Antibody Fv variants against a dinitrogenase iron-molybdenum cofactor biosynthesis protein

The surface covered by this antibody Fv comprised a helix near the target's C-terminus, the loop after it, a neighbouring strand hairpin and the N-terminus. The target was a dinitrogenase iron-molybdenum cofactor biosynthesis protein from Methanomicrobiales. All structures and outcomes here were computed predictions, with no measured affinities behind them.

Target sequence: MIVCITARTKDTDAPAEQRFARAPYFVFVDTETGKSESVENPLIDAAGGVGPRAVQMLSEHGATVLITGQVGGNAARALEAGGIKVYAYRGSGSVADALAAYTAGNLQPIPLA

Starting design: VH: EVQLVESGAEVKKPGSSVKVSCKASGDTFSDFAISWVRQAPGQGLEWMGGIDAYYGRANYAQKFQGRVTITADESTSTAYMELSSLRSEDTAVYYCARLALLLVSSGQFRYAMAVWGQGTTVTVSS VL: QSALTQPASVSGSLGQSVTISCTGSSSDIGRYGFVSWYQQHPGKAPNLMIYDTKRPSGVSNRFSGSKSGNTASLTISGLQAEDEADYYCSSSRGASSTVFGGGTKLTVL

Residues were numbered sequentially along each chain, not by an antibody scheme. In the starting model, heavy-chain CDR-H3 spanned helix and hairpin: its Leu101, Leu102, Leu103 and Phe109 covered a nonpolar patch including target Val29, Ala96, Leu99 and Ala100, while its Arg98 and Tyr111 hydrogen-bonded to the target backbone. CDR-H1 lay by target Tyr87, and CDR-H2 by target Met1 and Glu32. Each variant was built on and compared with the reference, meaning the best design up to that point.

Heavy-chain Y54F/L103F/Y111G underperformed the starting design by a wide margin in silico. Heavy-chain Tyr54 had rested on target Met1, Leu103 had fitted against target Thr12, Asp13 and Ala96, and Tyr111 had hydrogen-bonded to the backbone of target Thr31. The variant could not be placed reliably on the target. A bulkier ring at 103 or the missing side chain at 111 may have unsettled CDR-H3, but the mutations' effects could not be separated.

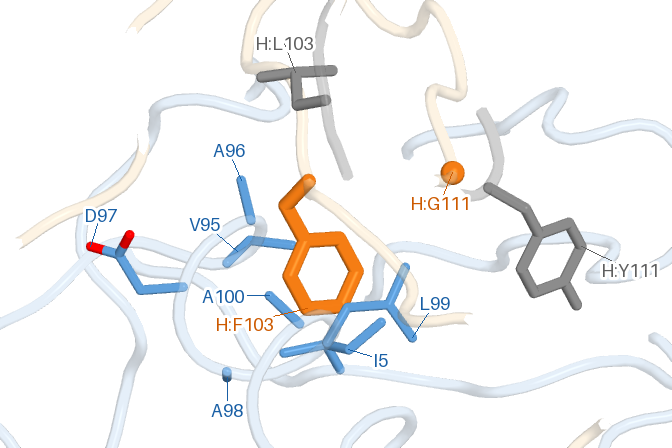
Heavy-chain L103F/Y111G laid onto the earlier design's pose near target Ala96, Leu99 and Ala100, with old side chains gray, new ones orange and target residues blue. Each close-up shows one of several predicted models, with close polar atoms joined by dashes; the text follows the consensus of the predictions, so the two can differ.

Heavy-chain G107Y made the Fv less likely to bind, by the model, and was dropped. The backbone of this CDR-H3 glycine had hydrogen-bonded to target Thr12 and Ser36, whereas tyrosine's backbone bonded only to Ser36. The ring found no steady packing, so it may have restricted the loop while offering nothing in return.

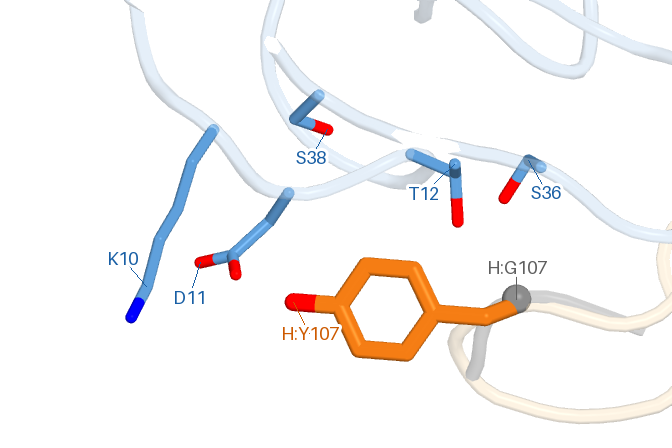
Heavy-chain G107Y with target Asp11, Thr12 and Ser36.

Heavy-chain R57K with light-chain R93L outperformed the starting design in silico and became the reference. In CDR-H2, Arg57 had formed a salt bridge with target Glu32, which lysine did not keep, and light-chain position 93 had no lasting contact in either form. Elsewhere, heavy-chain Ser30 gained a hydrogen bond to the backbone of target Tyr102, Asp31 a salt bridge to target Lys85, and Tyr54 a hydrogen bond to target Thr64, while Gly107 lost its bond to target Thr12. The Fv may have settled differently, although neither mutation could be credited alone.

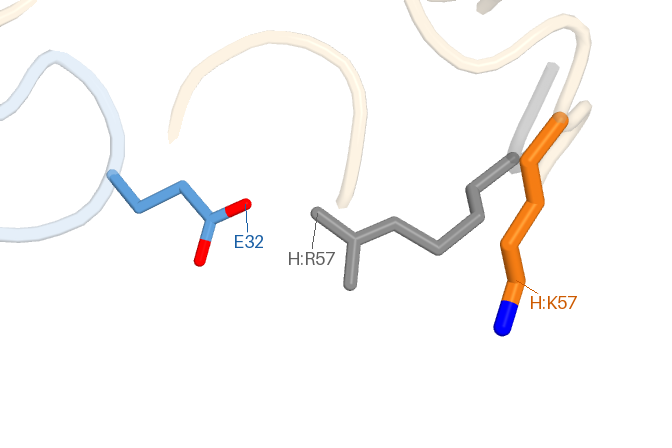
Heavy-chain R57K beside target Glu32.

With heavy-chain Y55D/L99G/Q108L, binding was far less likely, by the model, and the reference stood. Heavy-chain Tyr55 had lain against target Glu32, hydrogen-bonding to it and to the backbone of target Met1. Heavy-chain Leu99 had only grazed target Thr103, as Gln108 had target Gly34 and Lys35. No dependable binding geometry emerged. Aspartate next to a glutamate could have been repulsive, and glycine could have loosened CDR-H3, but neither idea was tested separately.

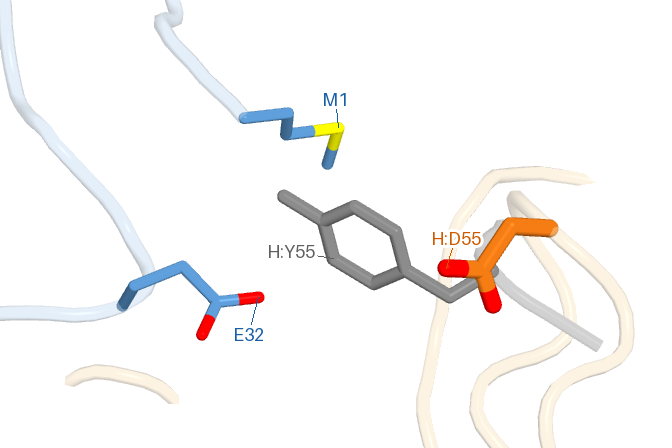
Heavy-chain Y55D with target Met1 and Glu32.

The single mutation heavy-chain A114L outperformed the reference in silico and was carried forward. Alanine, near the end of CDR-H3, had made no stable contact, while leucine just reached target Ala104. Heavy-chain Ala100 meanwhile lost its packing against that residue. So light a touch hardly explained the gain, and the larger nonpolar side chain may instead have supported the base of the loop.

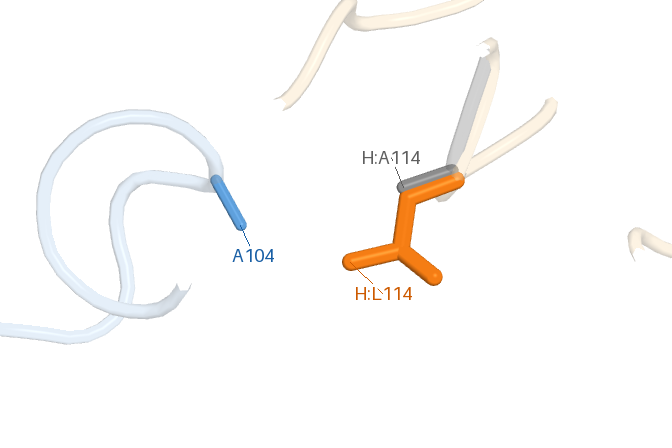
Heavy-chain A114L near target Ala104.

Light-chain T98S left the design about as likely to bind, by the model, and was not kept. Neither threonine nor serine at this CDR-L3 position engaged the target steadily, which suggested that the methyl group mattered little. Heavy-chain Phe29 picked up packing against target Tyr87 without evident benefit.

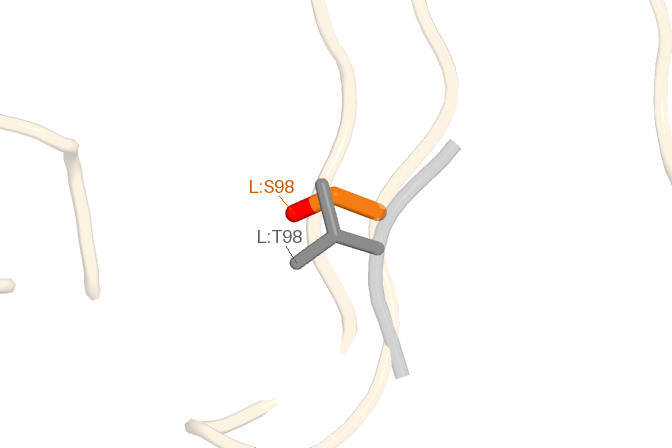
Light-chain T98S, with no target residue close enough to draw.

Heavy-chain F29I/Y54F/R98A greatly underperformed in silico and was discarded. In the reference, heavy-chain Phe29 had leaned on target Pro109 and bonded through its backbone to target Tyr87, and Tyr54 had covered target Met1. Heavy-chain Arg98 had hydrogen-bonded to the backbone of target Thr103 and Ala104 while lying against Ala104. The variant had no trustworthy placement. Carbonyls at a helix's end are good partners for arginine, making R98A a plausible cause, though this variant did not isolate it.

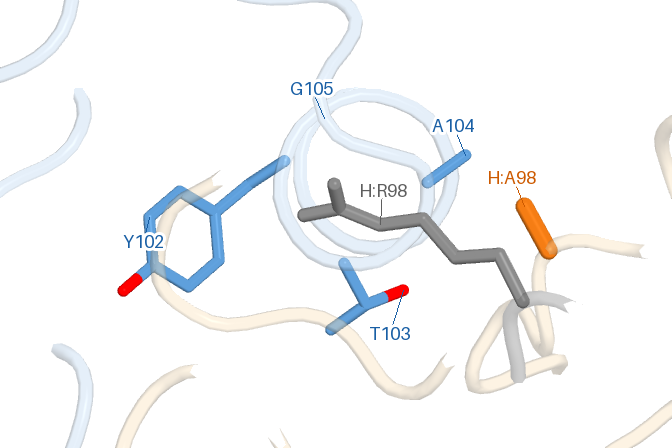
Heavy-chain R98A with target Tyr102, Thr103, Ala104 and Gly105.

The variant carrying heavy-chain L99H was less likely to bind than the reference, by the model, so leucine stayed. Both side chains merely brushed target Thr103, and the differences appeared in CDR-H1. Heavy-chain Ser30 lost its packing with target Tyr87 and its bond to the backbone of target Tyr102, and Asp31 traded its salt bridge with target Lys85 for a hydrogen bond to Tyr102. The polar ring may have disturbed how the two loops sat together.

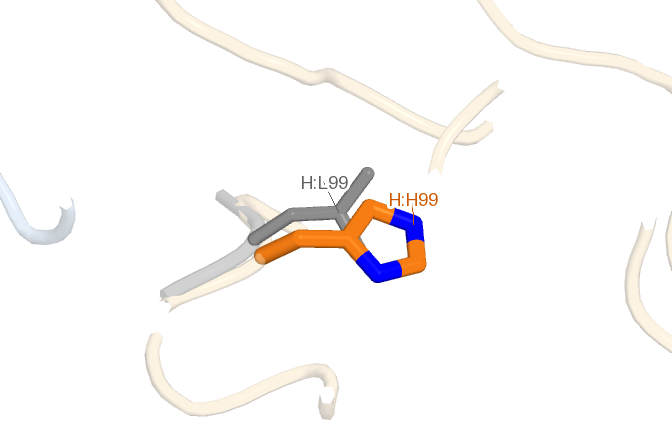
Heavy-chain L99H, with no target residue within drawing distance.

On its own, heavy-chain R98T underperformed severely in silico and was rejected. Arginine's hydrogen bonds to the backbone of target Thr103 and Ala104 gave way to a complex with no reliable arrangement. Threonine was probably too short to reach those carbonyls, and it lacked the positive charge that suits a helix's C-terminal end. That reading also fitted the earlier variant containing R98A.

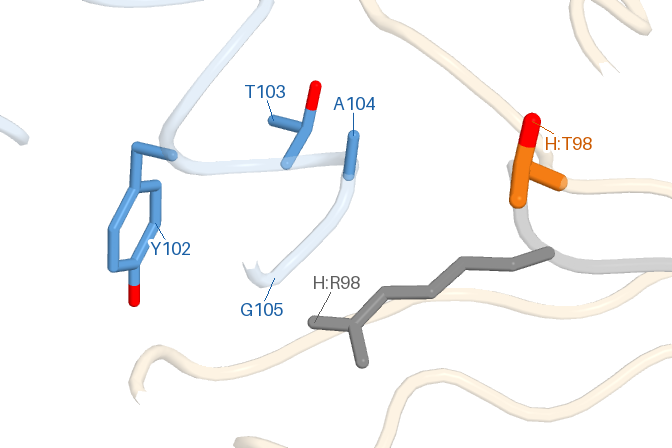
Heavy-chain R98T beside target Tyr102 through Gly105.

Heavy-chain L99V/Y111R/L114V performed on a par with the reference in silico and was not adopted. The valines kept the leucines' marginal contacts with target Thr103 and Ala104, while Arg111 only skimmed target Thr31, where tyrosine had hydrogen-bonded. Heavy-chain Phe32 gained packing with target Met1, Thr31 and Thr103. That may have offset the losses, which included packing by heavy-chain Thr28 and Ser30 and the bond from Arg98 to target Thr103.

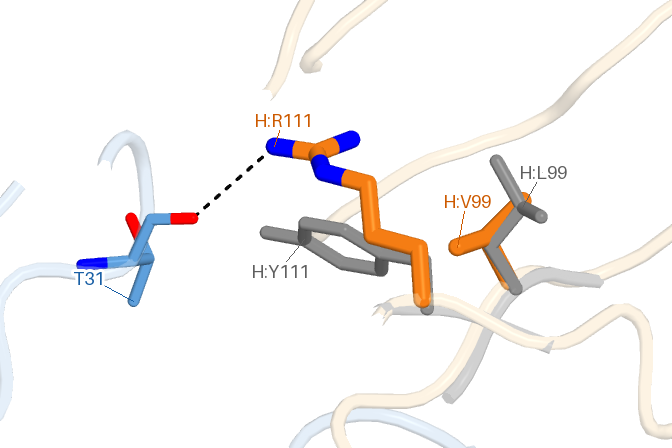
Heavy-chain L99V/Y111R with target Thr31.

By the model, heavy-chain Y54T/F109G/R110H was much less likely to bind, leaving the reference unchanged. Heavy-chain Phe109 had nestled among target Val29, Gly34, Ala96 and Leu99, and glycine kept only the backbone hydrogen bond with Gly34. Heavy-chain position 54 also lost target Met1, and position 110 its bond to the backbone of target Thr33. New contacts from heavy-chain Leu103, Gly107 and Gln108 did not compensate. Removing the ring from the nonpolar patch was probably costly, but its share remained unknown.

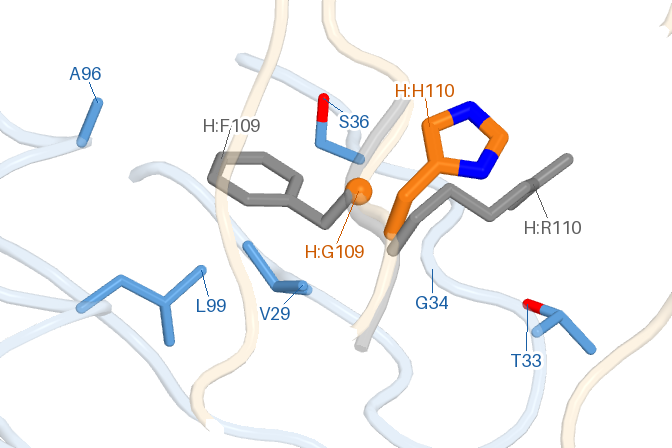
Heavy-chain F109G/R110H with target Val29, Thr33, Gly34, Ala96 and Leu99.

Light-chain K54N underperformed in silico and was left out. This CDR-L2 position had no persistent contact with the target as either lysine or asparagine. The mutation removed a positive charge, but the contacts did not explain the result.

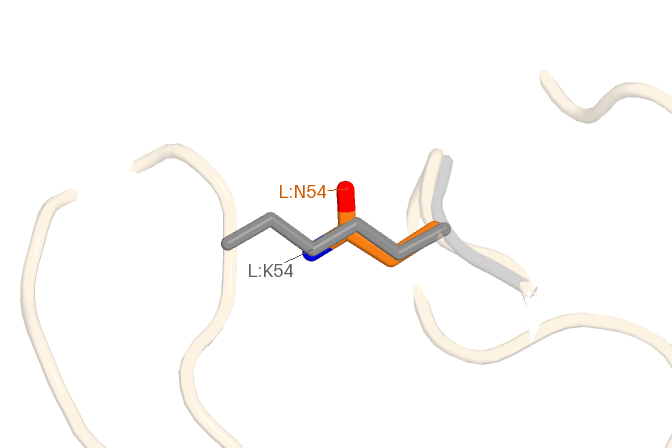
Light-chain K54N, with no target residue near enough to show.

Pairing heavy-chain F32M with light-chain A95G made binding less likely, by the model, and neither was retained. Neither position touched the target consistently before or after. However, heavy-chain Phe29 lost its backbone bond to target Tyr87, and Ser30 its bond and packing with target Tyr102, although Asp31 gained a bond to Tyr102. The ring at 32 may have helped shape CDR-H1, but a light-chain effect could not be excluded.

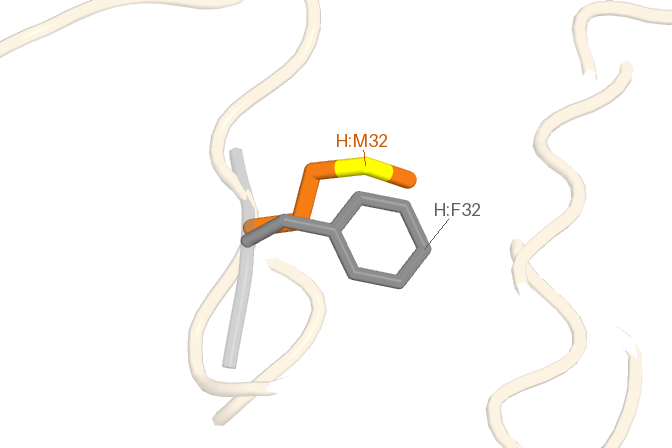
Heavy-chain F32M, with no target residue close enough to appear.

Heavy-chain L102F/V104S/Q108L outperformed the reference in silico and replaced it. Heavy-chain Phe102 sat against target Ala100 as leucine had, and position 104 still had no steady partner. Heavy-chain Leu108 packed against target Lys35, which glutamine had scarcely reached, while Thr28 lost its packing with target Gly105. Leucine plausibly suited the lysine's aliphatic stem, though no mutation was isolated. Q108L had also been in the poor Y55D/L99G/Q108L variant, suggesting that its companions caused that decline.

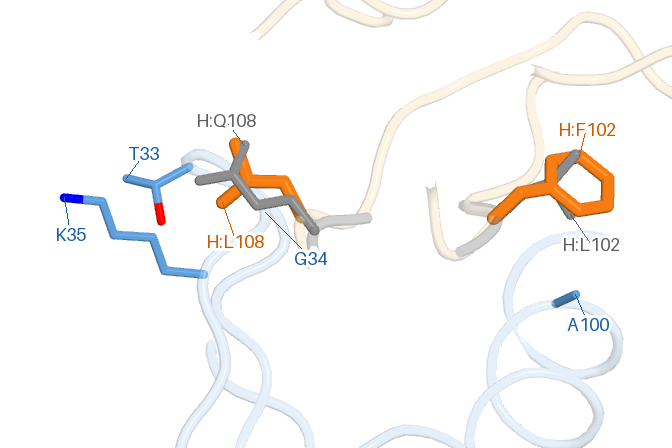
Heavy-chain L102F/Q108L with target Thr33, Gly34, Lys35 and Ala100.

This last variant was the best overall and far outperformed the starting design in silico. It carried heavy-chain R57K/L102F/V104S/Q108L/A114L and light-chain R93L, and its interface was predicted with confidence.

Final design: VH: EVQLVESGAEVKKPGSSVKVSCKASGDTFSDFAISWVRQAPGQGLEWMGGIDAYYGKANYAQKFQGRVTITADESTSTAYMELSSLRSEDTAVYYCARLALFLSSSGLFRYAMLVWGQGTTVTVSS VL: QSALTQPASVSGSLGQSVTISCTGSSSDIGRYGFVSWYQQHPGKAPNLMIYDTKRPSGVSNRFSGSKSGNTASLTISGLQAEDEADYYCSSSLGASSTVFGGGTKLTVL

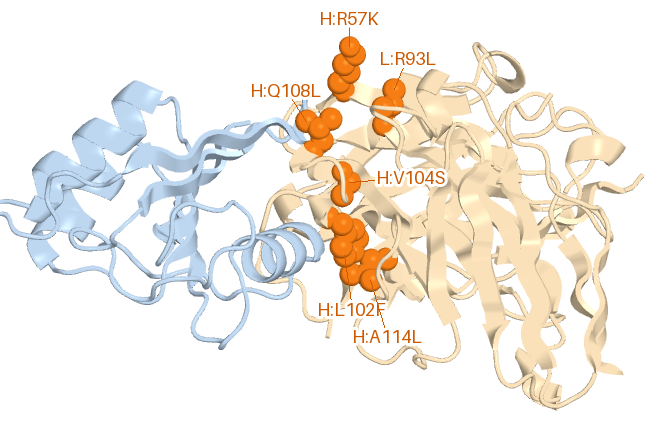
The whole final complex, with the target pale blue, the binder pale orange and side chains that differ from the start as orange spheres.

Overall, the predictions favored an interface carried by the heavy chain. The clearest preference was for heavy-chain Arg98, a long, positive hydrogen-bond donor at the end of the target helix. The best design also placed hydrophobic side chains at heavy-chain 101, 102, 103 and 109 over the nonpolar patch, leucine at 108 against target Lys35, and tyrosines at 54 and 55 by target Met1 and Glu32, though support for these came only from contacts or combined mutations. Small hydroxyl side chains at heavy-chain 28 and 30 bonded to the target backbone, and leucine was preferred to alanine at heavy-chain 114.

The predictions disfavored shortening heavy-chain Arg98, tyrosine in place of heavy-chain Gly107, histidine at heavy-chain 99 and asparagine at light-chain 54. Less certainly, they argued against an acidic residue facing target Glu32 and against stripping CDR-H3 aromatic residues down to glycine.